Lecture notes: a nanobody against a plasmid stabilization protein

The target is a plasmid stabilization protein from an unclassified Novosphingobium, and the binder is a nanobody of 124 residues. Both chains are numbered sequentially from their first residue as shown.

Target sequence: MHEVRISRQAQADLEEIQLRSLTEFGAPTTRAFMAGFDDIFARLKMYPLVGRVRPEYGRNVRSCLRAPYLVLYRFEADIVSIQRILHSSRRTEPLGKGEP

Starting binder sequence: QVQLQESGGGLVQAGGSLRLSCAASEHKFRPYTLGWFRQAPGKEREFVAAINVFSGNTYYADSVKGRFTISRDNAKRTQYLQMSSLKPEDTAVYYCAASSSVDGPTDEERYDYWGQGTQVTVSS

This is the structural model for those sequences.
Amino acid sequence: MHEVRISRQAQADLEEIQLRSLTEFGAPTTRAFMAGFDDIFARLKMYPLVGRVRPEYGRNVRSCLRAPYLVLYRFEADIVSIQRILHSSRRTEPLGKGEP
Amino acid sequence: QVQLQESGGGLVQAGGSLRLSCAASEHKFRPYTLGWFRQAPGKEREFVAAINVFSGNTYYADSVKGRFTISRDNAKRTQYLQMSSLKPEDTAVYYCAASSSVDGPTDEERYDYWGQGTQVTVSS
């Protein structure tokens, strides 16, 4: 139904998460953990308004939790754009403008 | 602009093997999904294989399942298509493609970036 796209910054976030996980837990655990983000994205494809509204991150920003990470996304023009994937311990920052 | 470039195509006898490679022009190019498609003369372009960059999950067309393997070297950011037990009906131009979309790995409409293609010819 709706398209789910990953921004360039969120792709970089996923790469950092993958590298950290490989270092701490090894490849099999990391592959399983990274696949869990696909479950979040599949839910957002079906239910793009399910995430908590997060105006502190910017206009039309919502979030879903995949502990310990917070998935920040926008839903505009029938497209779900994954903007950031942040560890829950990080400071709150507004999202930048523009999709890479 | 990101440009994708295939290599490794050529002529091979039936039953043989060939490995295709795909590289991107931009070192920081980090797609979510990488794929291979092919187009035989007079036919529509069709899905061959795809891989999710992060989970490693793979997807294959029924016609190639068990014979082709898609993989990615994370360090080199290069994708490969290992083709084995090749048949004359595998003859086609093979395209690598990349997408920032997380869904529809078999749908060519989801792919934003395309290579120019490399010819694979399988003789009897």
């Amino acid at each position: 139904m709706h398209e789910v796209r990953i921004s360039r910054q969120a792709q970089a976030d996923l790469e950092e998460i993958q590298l950290r996980s490989l270092t701490e837990f090894g490849a099999p655990t990391t592959r399983a953990f990274m696949a869990g983000f696909d479950d979040i994205f599949a839910r957002l494809k079906m239910y793009p308004l399910v995430g908590r509204v997060r105006p502190e991150y910017g206009r039309n920003v919502r979030s879903c939790l995949r502990a310990p990470y917070l998935v920040l996304y926008r839903f505009e023009a029938d497209i779900v754009s994954i903007q950031r994937i942040l560890h829950s311990s990080r400071r709150t920052e507004p999202l930048g403008k523009g999709e890479p | 602009q990101v440009q994708l470039q295939e290599s490794g195509g050529g002529l091979v006898q039936a039953g043989g093997s060939l490995r295709l490679s795909c590289a991107a022009s931009e070192h920081k190019f980090r797609p979510y999904t990488l794929g291979w498609f092919r187009q035989a003369p007079g036919k529509e372009r069709e899905f061959v294989a795809a891989i999710n960059v992060f989970s490693g999950n793979t997807y294959y067309a029924d016609s190639v399942k068990g014979r082709f393997t898609i993989s990615r070297d994370n360090a080199k950011r290069t994708q490969y298509l290992q083709m084995s037990s090749l048949k004359p009906e595998d003859t086609a131009v093979y395209y690598c493609a990349a997408s920032s979309s997380v869904d529809g790995p078999t749908d060519e409409e989801r792919y934003d970036y395309w290579g120019q293609g490399t010819q694979v010819t399988v003789s009897s």

Everything said here about structure and binding is inferred by computation; none of it has been observed in an experiment.

The site on the target combines a strand, E3 to I6, with helical residues that include R8, Q11, L14, E15, Q18, M34, A35, D38, F41 and K45. It therefore offers greasy patches (I6, L14, M34, F41) set among charged and polar groups.

In the starting model, all three CDRs of the binder touch this site. In CDR1, E26 forms a salt bridge with the target's R8, R30 forms one with E15, and Y32 packs against I6, L14 and F41 while hydrogen-bonding to D38. In CDR2, F54 sits among Q11, L14, E15 and M34, and S55 lies against A35. In CDR3, S100 and V102 pair backbone to backbone with the target's strand at I6 and V4, and D103 forms a salt bridge with K45. From the framework, R77 also reaches E15.

Each mutant below is compared with the parent sequence, meaning the best design so far. An edit is carried forward only when its mutant becomes the new parent.

1. The first edit is E109K, in CDR3 of the binder. E109K appears to improve binding to the target, by prediction. Neither the old glutamate nor the new lysine makes a steady contact with the target, so the contacts do not explain the gain. The edit reverses a charge, which could act at a distance, but that is only a possibility. E109K enters the parent sequence.

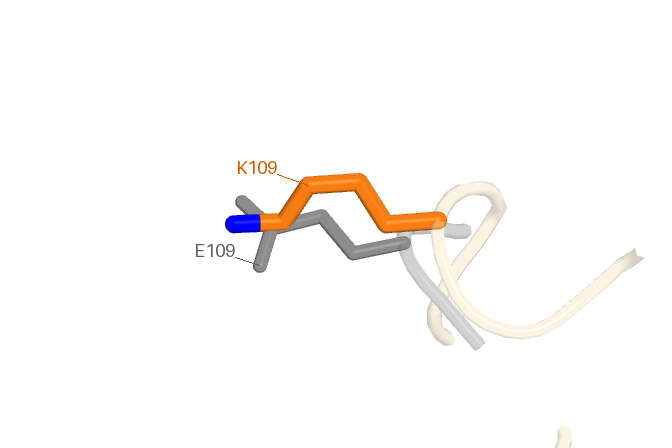
Close-up of E109K, old side chain gray and new one orange; no target residue, which would be blue, is close enough to be drawn. The close-ups each come from a single predicted structure, whose polar contacts are dashed; the text goes by what most predictions agree on, which may be fewer bonds.

2. The next edit is R30V, in CDR1. If R30V were made, binding of this binder to the target would probably be improved. The arginine packs along the target's Q11, A12 and E15 and forms a salt bridge with E15; the valine keeps only the packing on E15. The mutant does better with fewer contacts. One inference is that a small, uncharged side chain gives up less in leaving water than arginine does. R30V is carried forward.

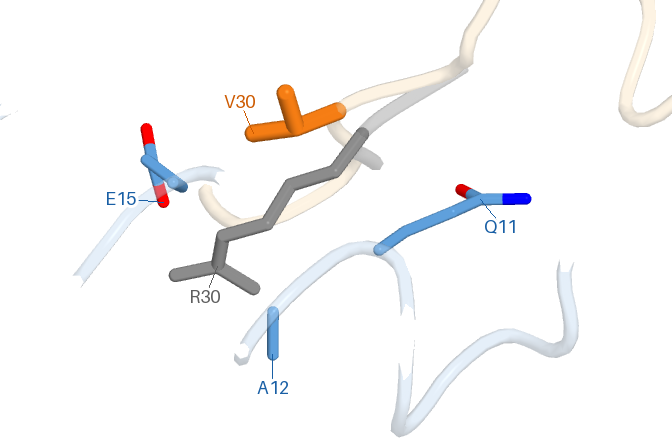
Close-up of R30V with the target's Q11, A12 and E15.

3. In CDR3 the edit is V102W. Carrying V102W, the binder is predicted to attach to the target more firmly. V102 pairs through its backbone with the target's V4 and packs on V4, I6 and F41. W102 keeps all of that, spreads onto D38, A42 and K45, and adds a hydrogen bond to D38. The likely reason is size: a broad aromatic ring covers more of this mixed surface. Nearby, the binder's N57 replaces N52 as a partner for D38. V102W joins the parent sequence.

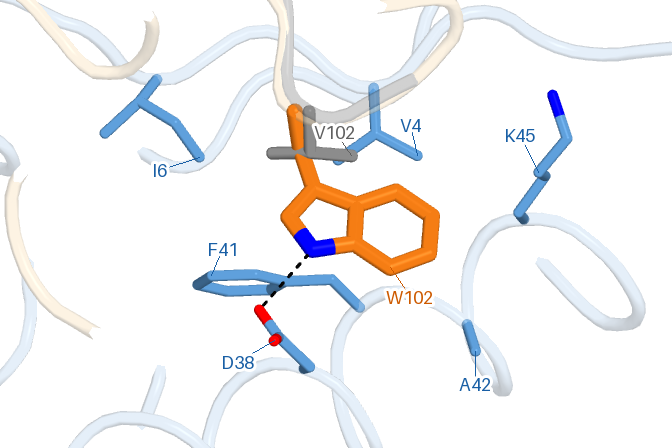
Close-up of V102W with the target's V4, I6, D38, F41, A42 and K45.

4. In CDR2 the edit is S55D. The predicted affinity of the S55D variant, set against the parent sequence, comes out far behind. The parent's serine is small and packs on the target's A35. With aspartate, the model gives no binding arrangement that can be trusted, so the new contacts cannot be read. A plausible inference is that a negative charge is unwelcome here, with the target's acidic D38 close by. The parent sequence is unchanged.

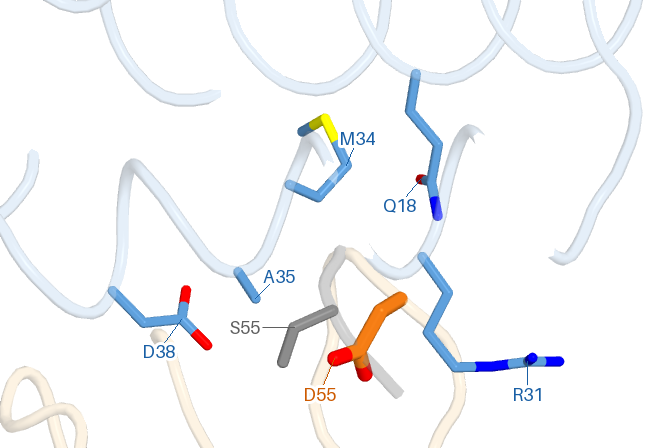
Close-up of S55D with the target's Q18, R31, M34, A35 and D38.

5. The edit W102L returns to position 102. W102L appears to impair binding to the target severely, by prediction. Leucine keeps the backbone pairing with the target's V4 and still packs on V4 and F41, but contact with I6, D38, A42 and K45 goes, as does the hydrogen bond to D38. The binder's N52 and S55 now hydrogen-bond to D38, without making up the difference. Leucine is smaller than tryptophan and has no polar group in its side chain, which fits the loss. W102 stays.

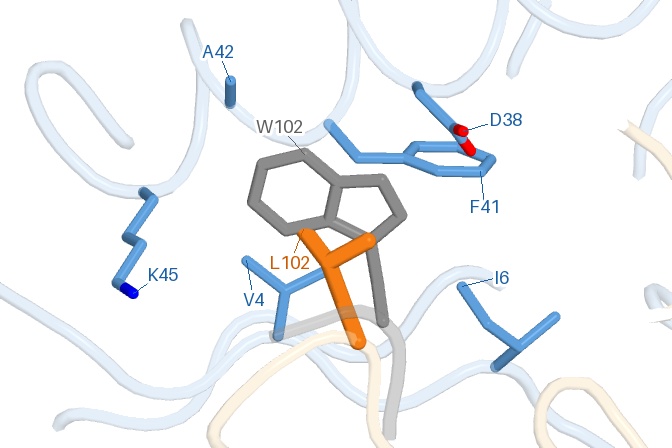
Close-up of W102L with the target's V4, I6, D38, F41, A42 and K45.

6. In CDR1, beside V30, the edit is P31G. If P31G were made, binding of this binder to the target would probably be improved. The proline has only slight contact with the target's Q11, whereas the glycine makes a backbone hydrogen bond to it, and the neighbouring V30 now packs on Q11 too. Some contacts made by the binder's N57 and D103 are lost, though the salt bridge from D103 to K45 remains. Glycine is more flexible than proline, which may let the loop settle closer. P31G is carried forward.

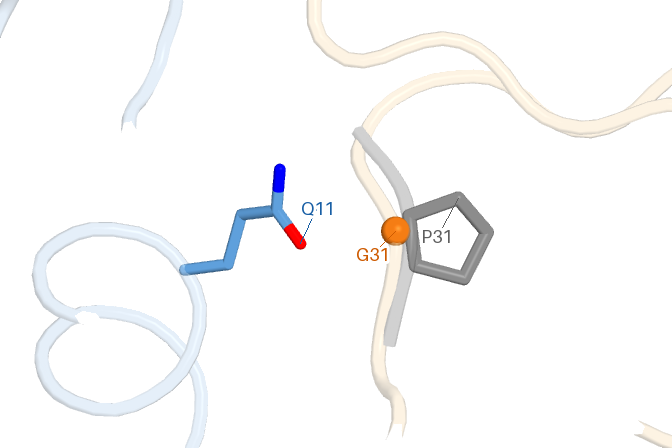
Close-up of P31G with the target's Q11.

7. In CDR3 the edit is S100N. Carrying S100N, the binder is predicted to attach to the target with about equal firmness. Serine and asparagine do the same work here: each pairs through its backbone with the target's I6 and hydrogen-bonds to Q11. Both side chains are small to medium in size and polar, so the exchange plausibly costs little. The parent sequence keeps S100.

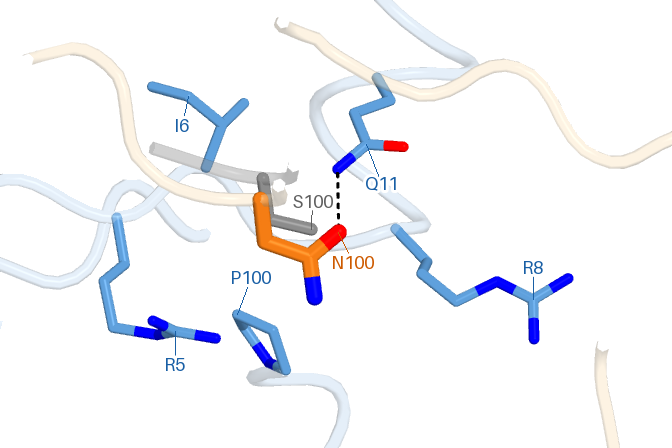
Close-up of S100N with the target's R5, I6, R8, Q11 and P100.

8. The edit G31H puts a larger side chain at position 31. The predicted affinity of the G31H variant, set against the parent sequence, comes out behind. Histidine keeps the backbone hydrogen bond to the target's Q11 and adds one from its side chain. Around it, however, the binder's V30 leaves Q11 and E15 for R8, and E26 loses its salt bridge with R8. The added bulk may be what disturbs these neighbours. G31 stays.

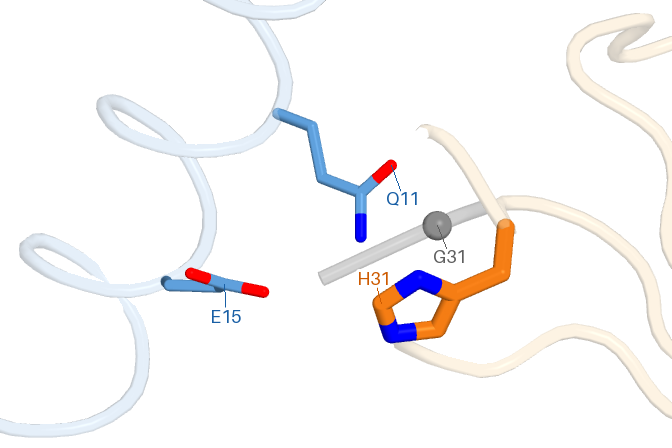
Close-up of G31H with the target's Q11 and E15.

9. In CDR2 the edit is N57S. N57S appears to have almost no effect on binding to the target, by prediction. Neither asparagine nor serine holds a steady contact with the target in this comparison, which agrees with the even result. The parent sequence keeps N57.

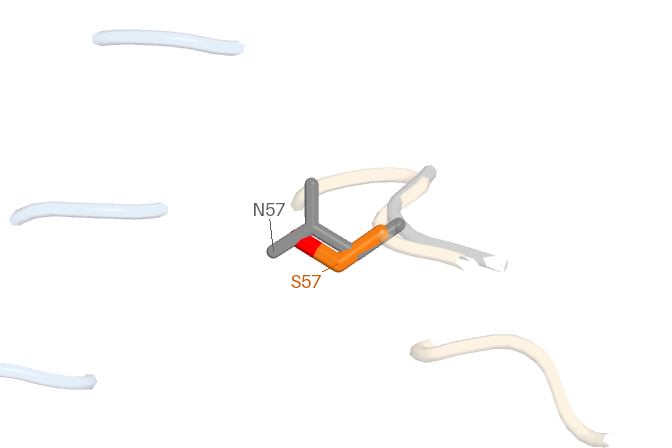
Close-up of N57S; no target residue is close enough to be drawn.

10. Three edits come together here: G31L+S100N+D103G. If G31L+S100N+D103G were made, binding of this binder to the target would probably be badly compromised. L31 loses the backbone hydrogen bond to the target's Q11 and has little contact with it. G103 has no side chain to continue the salt bridge with K45, and the binder's E26 lets go of R8. S100N was close to neutral alone, so suspicion falls on G31L and D103G, but nothing here separates the two. None of the three is carried forward.

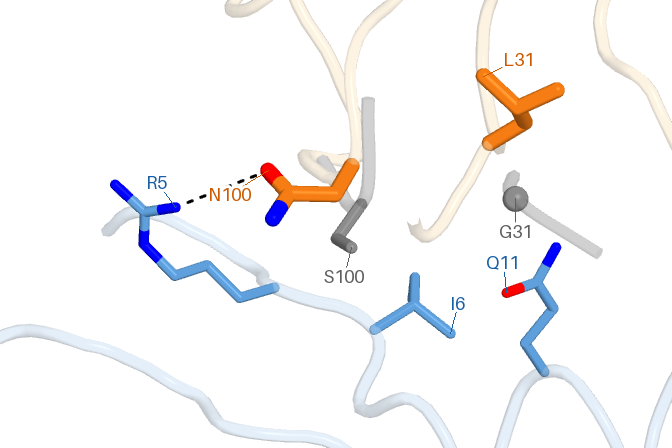
Close-up of S100N and G31L with the target's R5, I6 and Q11.

11. Another triple mutant follows: T33A+N57S+S100N. Carrying T33A+N57S+S100N, the binder is predicted to attach to the target more firmly. Positions 33 and 57 make no steady contact with the target before or after, and N100 repeats the contacts of S100 with I6 and Q11. The binder's Y32 and N52 gain contacts with D38, while S101 loses hydrogen bonds to E3 and R5, and W102 loses its backbone pairing with V4. Such a mixed exchange does not explain the gain. N57S and S100N were each near neutral alone, which draws attention to T33A, yet it was never tried by itself. All three edits enter the parent sequence.

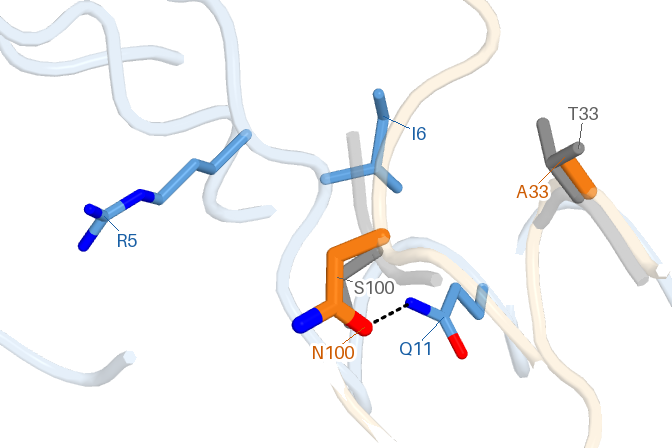
Close-up of S100N and T33A with the target's R5, I6 and Q11.

12. The edit S55G revisits position 55. The predicted affinity of the S55G variant, set against the parent sequence, comes out behind. The serine's packing on the target's A35 disappears, and glycine makes only marginal contact with D38. The whole binder also shifts in the model: E26 loses its salt bridge with R8, and Y32 gives up I6 for Q11. Removing even a small side chain may leave this spot poorly filled. S55 stays.

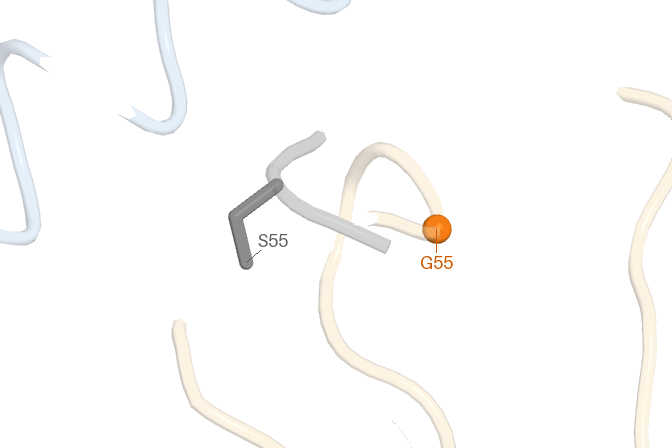
Close-up of S55G, with the old binder laid onto the new pose; no target residue is close enough to be drawn.

13. The edit G31T tries a smaller polar side chain at position 31. G31T appears to impair binding to the target, by prediction. Threonine, like histidine, keeps the backbone hydrogen bond to the target's Q11 and adds a side-chain one. Again the surroundings suffer: the binder's E26 loses R8, V30 loses E15, and V53 loses its backbone hydrogen bond to Q18. An extra polar contact with Q11 does not seem to repay the disturbance. G31 stays.

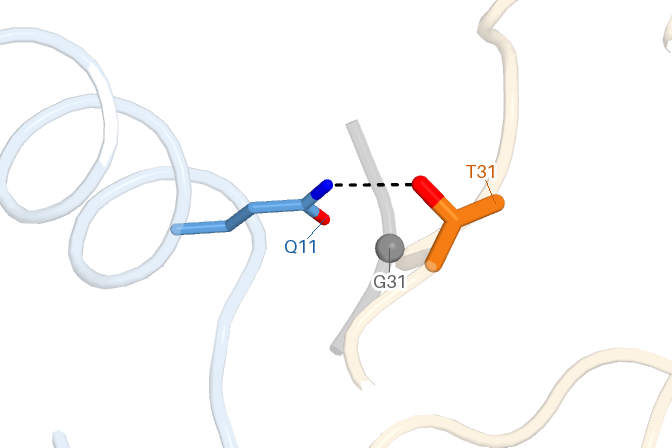
Close-up of G31T with the target's Q11.

14. In CDR2 the edit is F54S. If F54S were made, binding of this binder to the target would probably be badly compromised. The phenylalanine packs among the target's Q11, L14, E15, Q18 and M34. Serine keeps only the backbone hydrogen bond to Q18, which does not depend on the side chain. The likely cause is the loss of a large hydrophobic group from a partly greasy pocket. F54 stays.

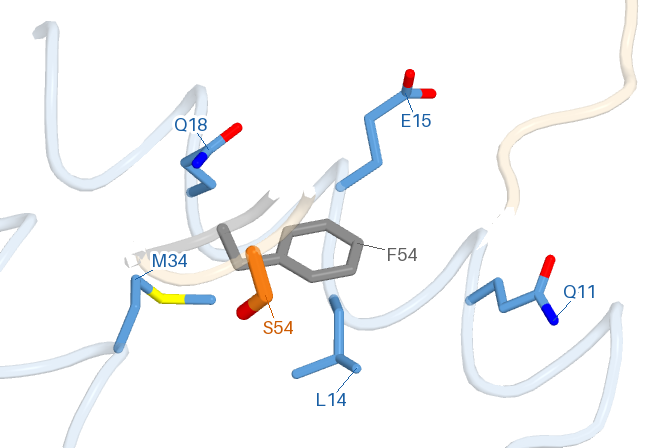
Close-up of F54S with the target's Q11, L14, E15, Q18 and M34.

15. In CDR1 the edit is Y32I. Carrying Y32I, the binder is predicted to attach to the target far less firmly. The tyrosine packs on the target's I6, L14, D38 and F41 and hydrogen-bonds to D38; the isoleucine packs only on I6 and Q11. Isoleucine is greasy enough, but it has neither the aromatic ring nor the hydroxyl, and both probably matter. Y32 stays.

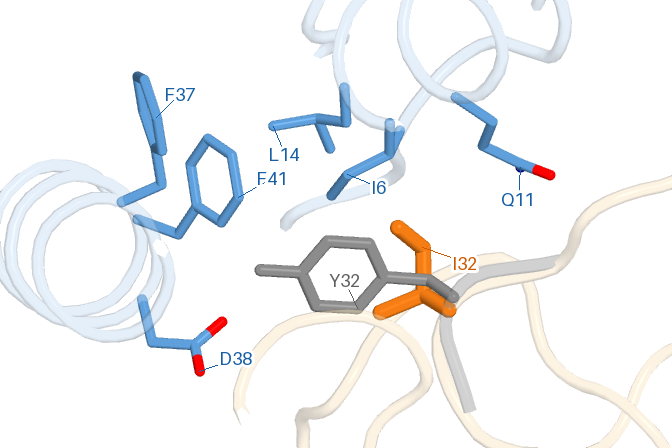
Close-up of Y32I with the target's I6, Q11, L14, F37, D38 and F41.

16. The edit F54I keeps position 54 hydrophobic. The predicted affinity of the F54I variant, set against the parent sequence, comes out far behind. Isoleucine still packs on the target's L14 and M34 and keeps the backbone hydrogen bond to Q18, but it no longer packs on Q11, E15 or Q18. The binder's S101 and W102 regain contacts with the target's strand, without rescuing the mutant. Hydrophobicity alone seems insufficient; the breadth of the aromatic ring appears to count. F54 stays.

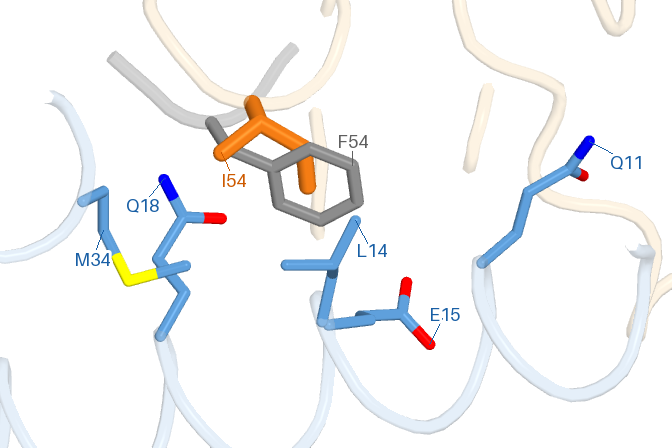
Close-up of F54I with the target's Q11, L14, E15, Q18 and M34.

17. Late in CDR3 the edit is Y113F, which removes a single hydroxyl. Y113F appears to impair binding to the target, by prediction. The tyrosine has only a glancing contact with the target's R8, and the phenylalanine has no steady one. Elsewhere the binder's N52 loses its hydrogen bond to D38 and V53 its own to Q18, while W102 regains V4. These small changes do not clearly explain the result. Y113 stays.

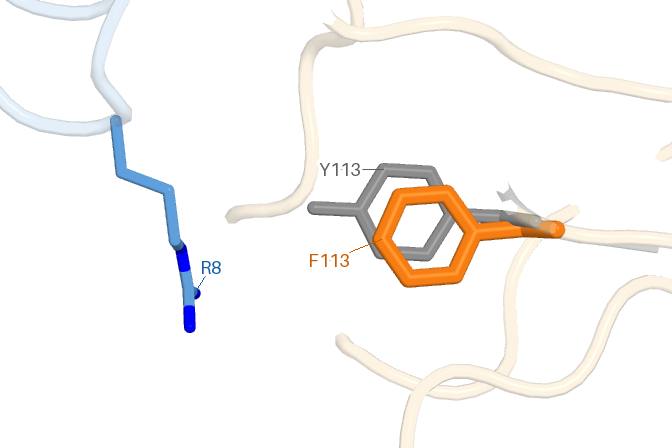
Close-up of Y113F with the target's R8.

18. The edit N100L puts a greasy side chain at position 100. If N100L were made, binding of this binder to the target would probably be badly compromised. The asparagine hydrogen-bonds to the target's Q11 and pairs through its backbone with I6. For leucine the model offers no reliable placement, so its contacts remain unknown. Leucine's side chain cannot hydrogen-bond to Q11, which may be part of the problem. N100 stays.

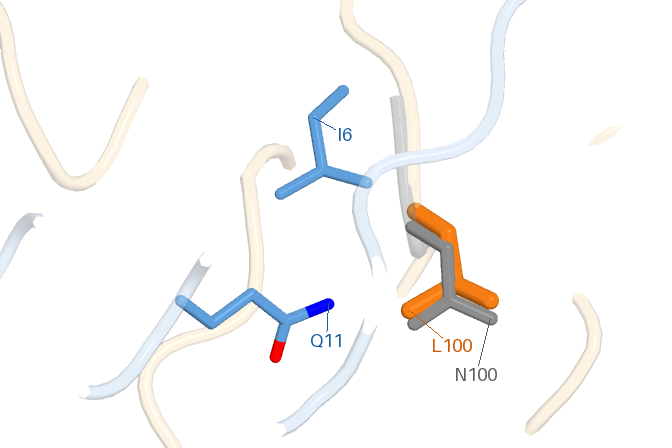
Close-up of N100L, laid onto the earlier design's pose, with the target's I6 and Q11.

The best design overall is therefore the mutant from paragraph 11. It carries R30V, P31G, T33A, N57S, S100N, V102W and E109K, and it is predicted to bind far better than the starting sequence.

Final binder sequence: QVQLQESGGGLVQAGGSLRLSCAASEHKFVGYALGWFRQAPGKEREFVAAINVFSGSTYYADSVKGRFTISRDNAKRTQYLQMSSLKPEDTAVYYCAASNSWDGPTDEKRYDYWGQGTQVTVSS

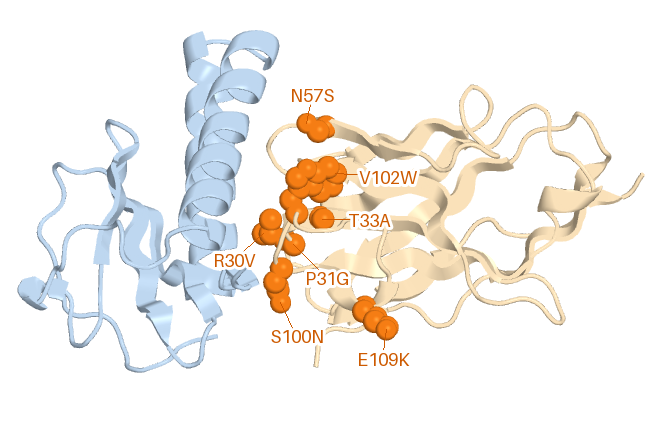
The whole final complex, target pale blue and binder pale orange, with the side chains that differ from the start as orange spheres.

What does this target want from a binder? The predictions favor two aromatic anchors. Y32 should stay a tyrosine, covering the target's I6, L14 and F41 while hydrogen-bonding to D38. F54 should stay a phenylalanine, because neither serine nor isoleucine replaces its spread over Q11, L14, E15, Q18 and M34.

Between and around these anchors, small residues do best. Position 55, against A35, favors serine over both aspartate and glycine. Position 31, near Q11, favors glycine over proline, histidine and threonine; leucine failed there too, but only in company. At position 30, valine is preferred to arginine despite the lost salt bridge.

Position 100 needs a polar side chain facing Q11: serine and asparagine serve about equally, and leucine does badly. At position 102, tryptophan beats both valine and leucine, although its contacts are no longer among the steady ones in the final model, so its role there is less certain. D103 is worth keeping for its salt bridge with K45, with the caution that its loss was seen only alongside other edits. The gains involving E109K and T33A have no visible contact behind them and are better treated as observations about this binder than as rules.

The things to avoid are a negative charge near D38, shrinking the aromatic anchors, and bulk at position 31, even when it brings an extra hydrogen bond.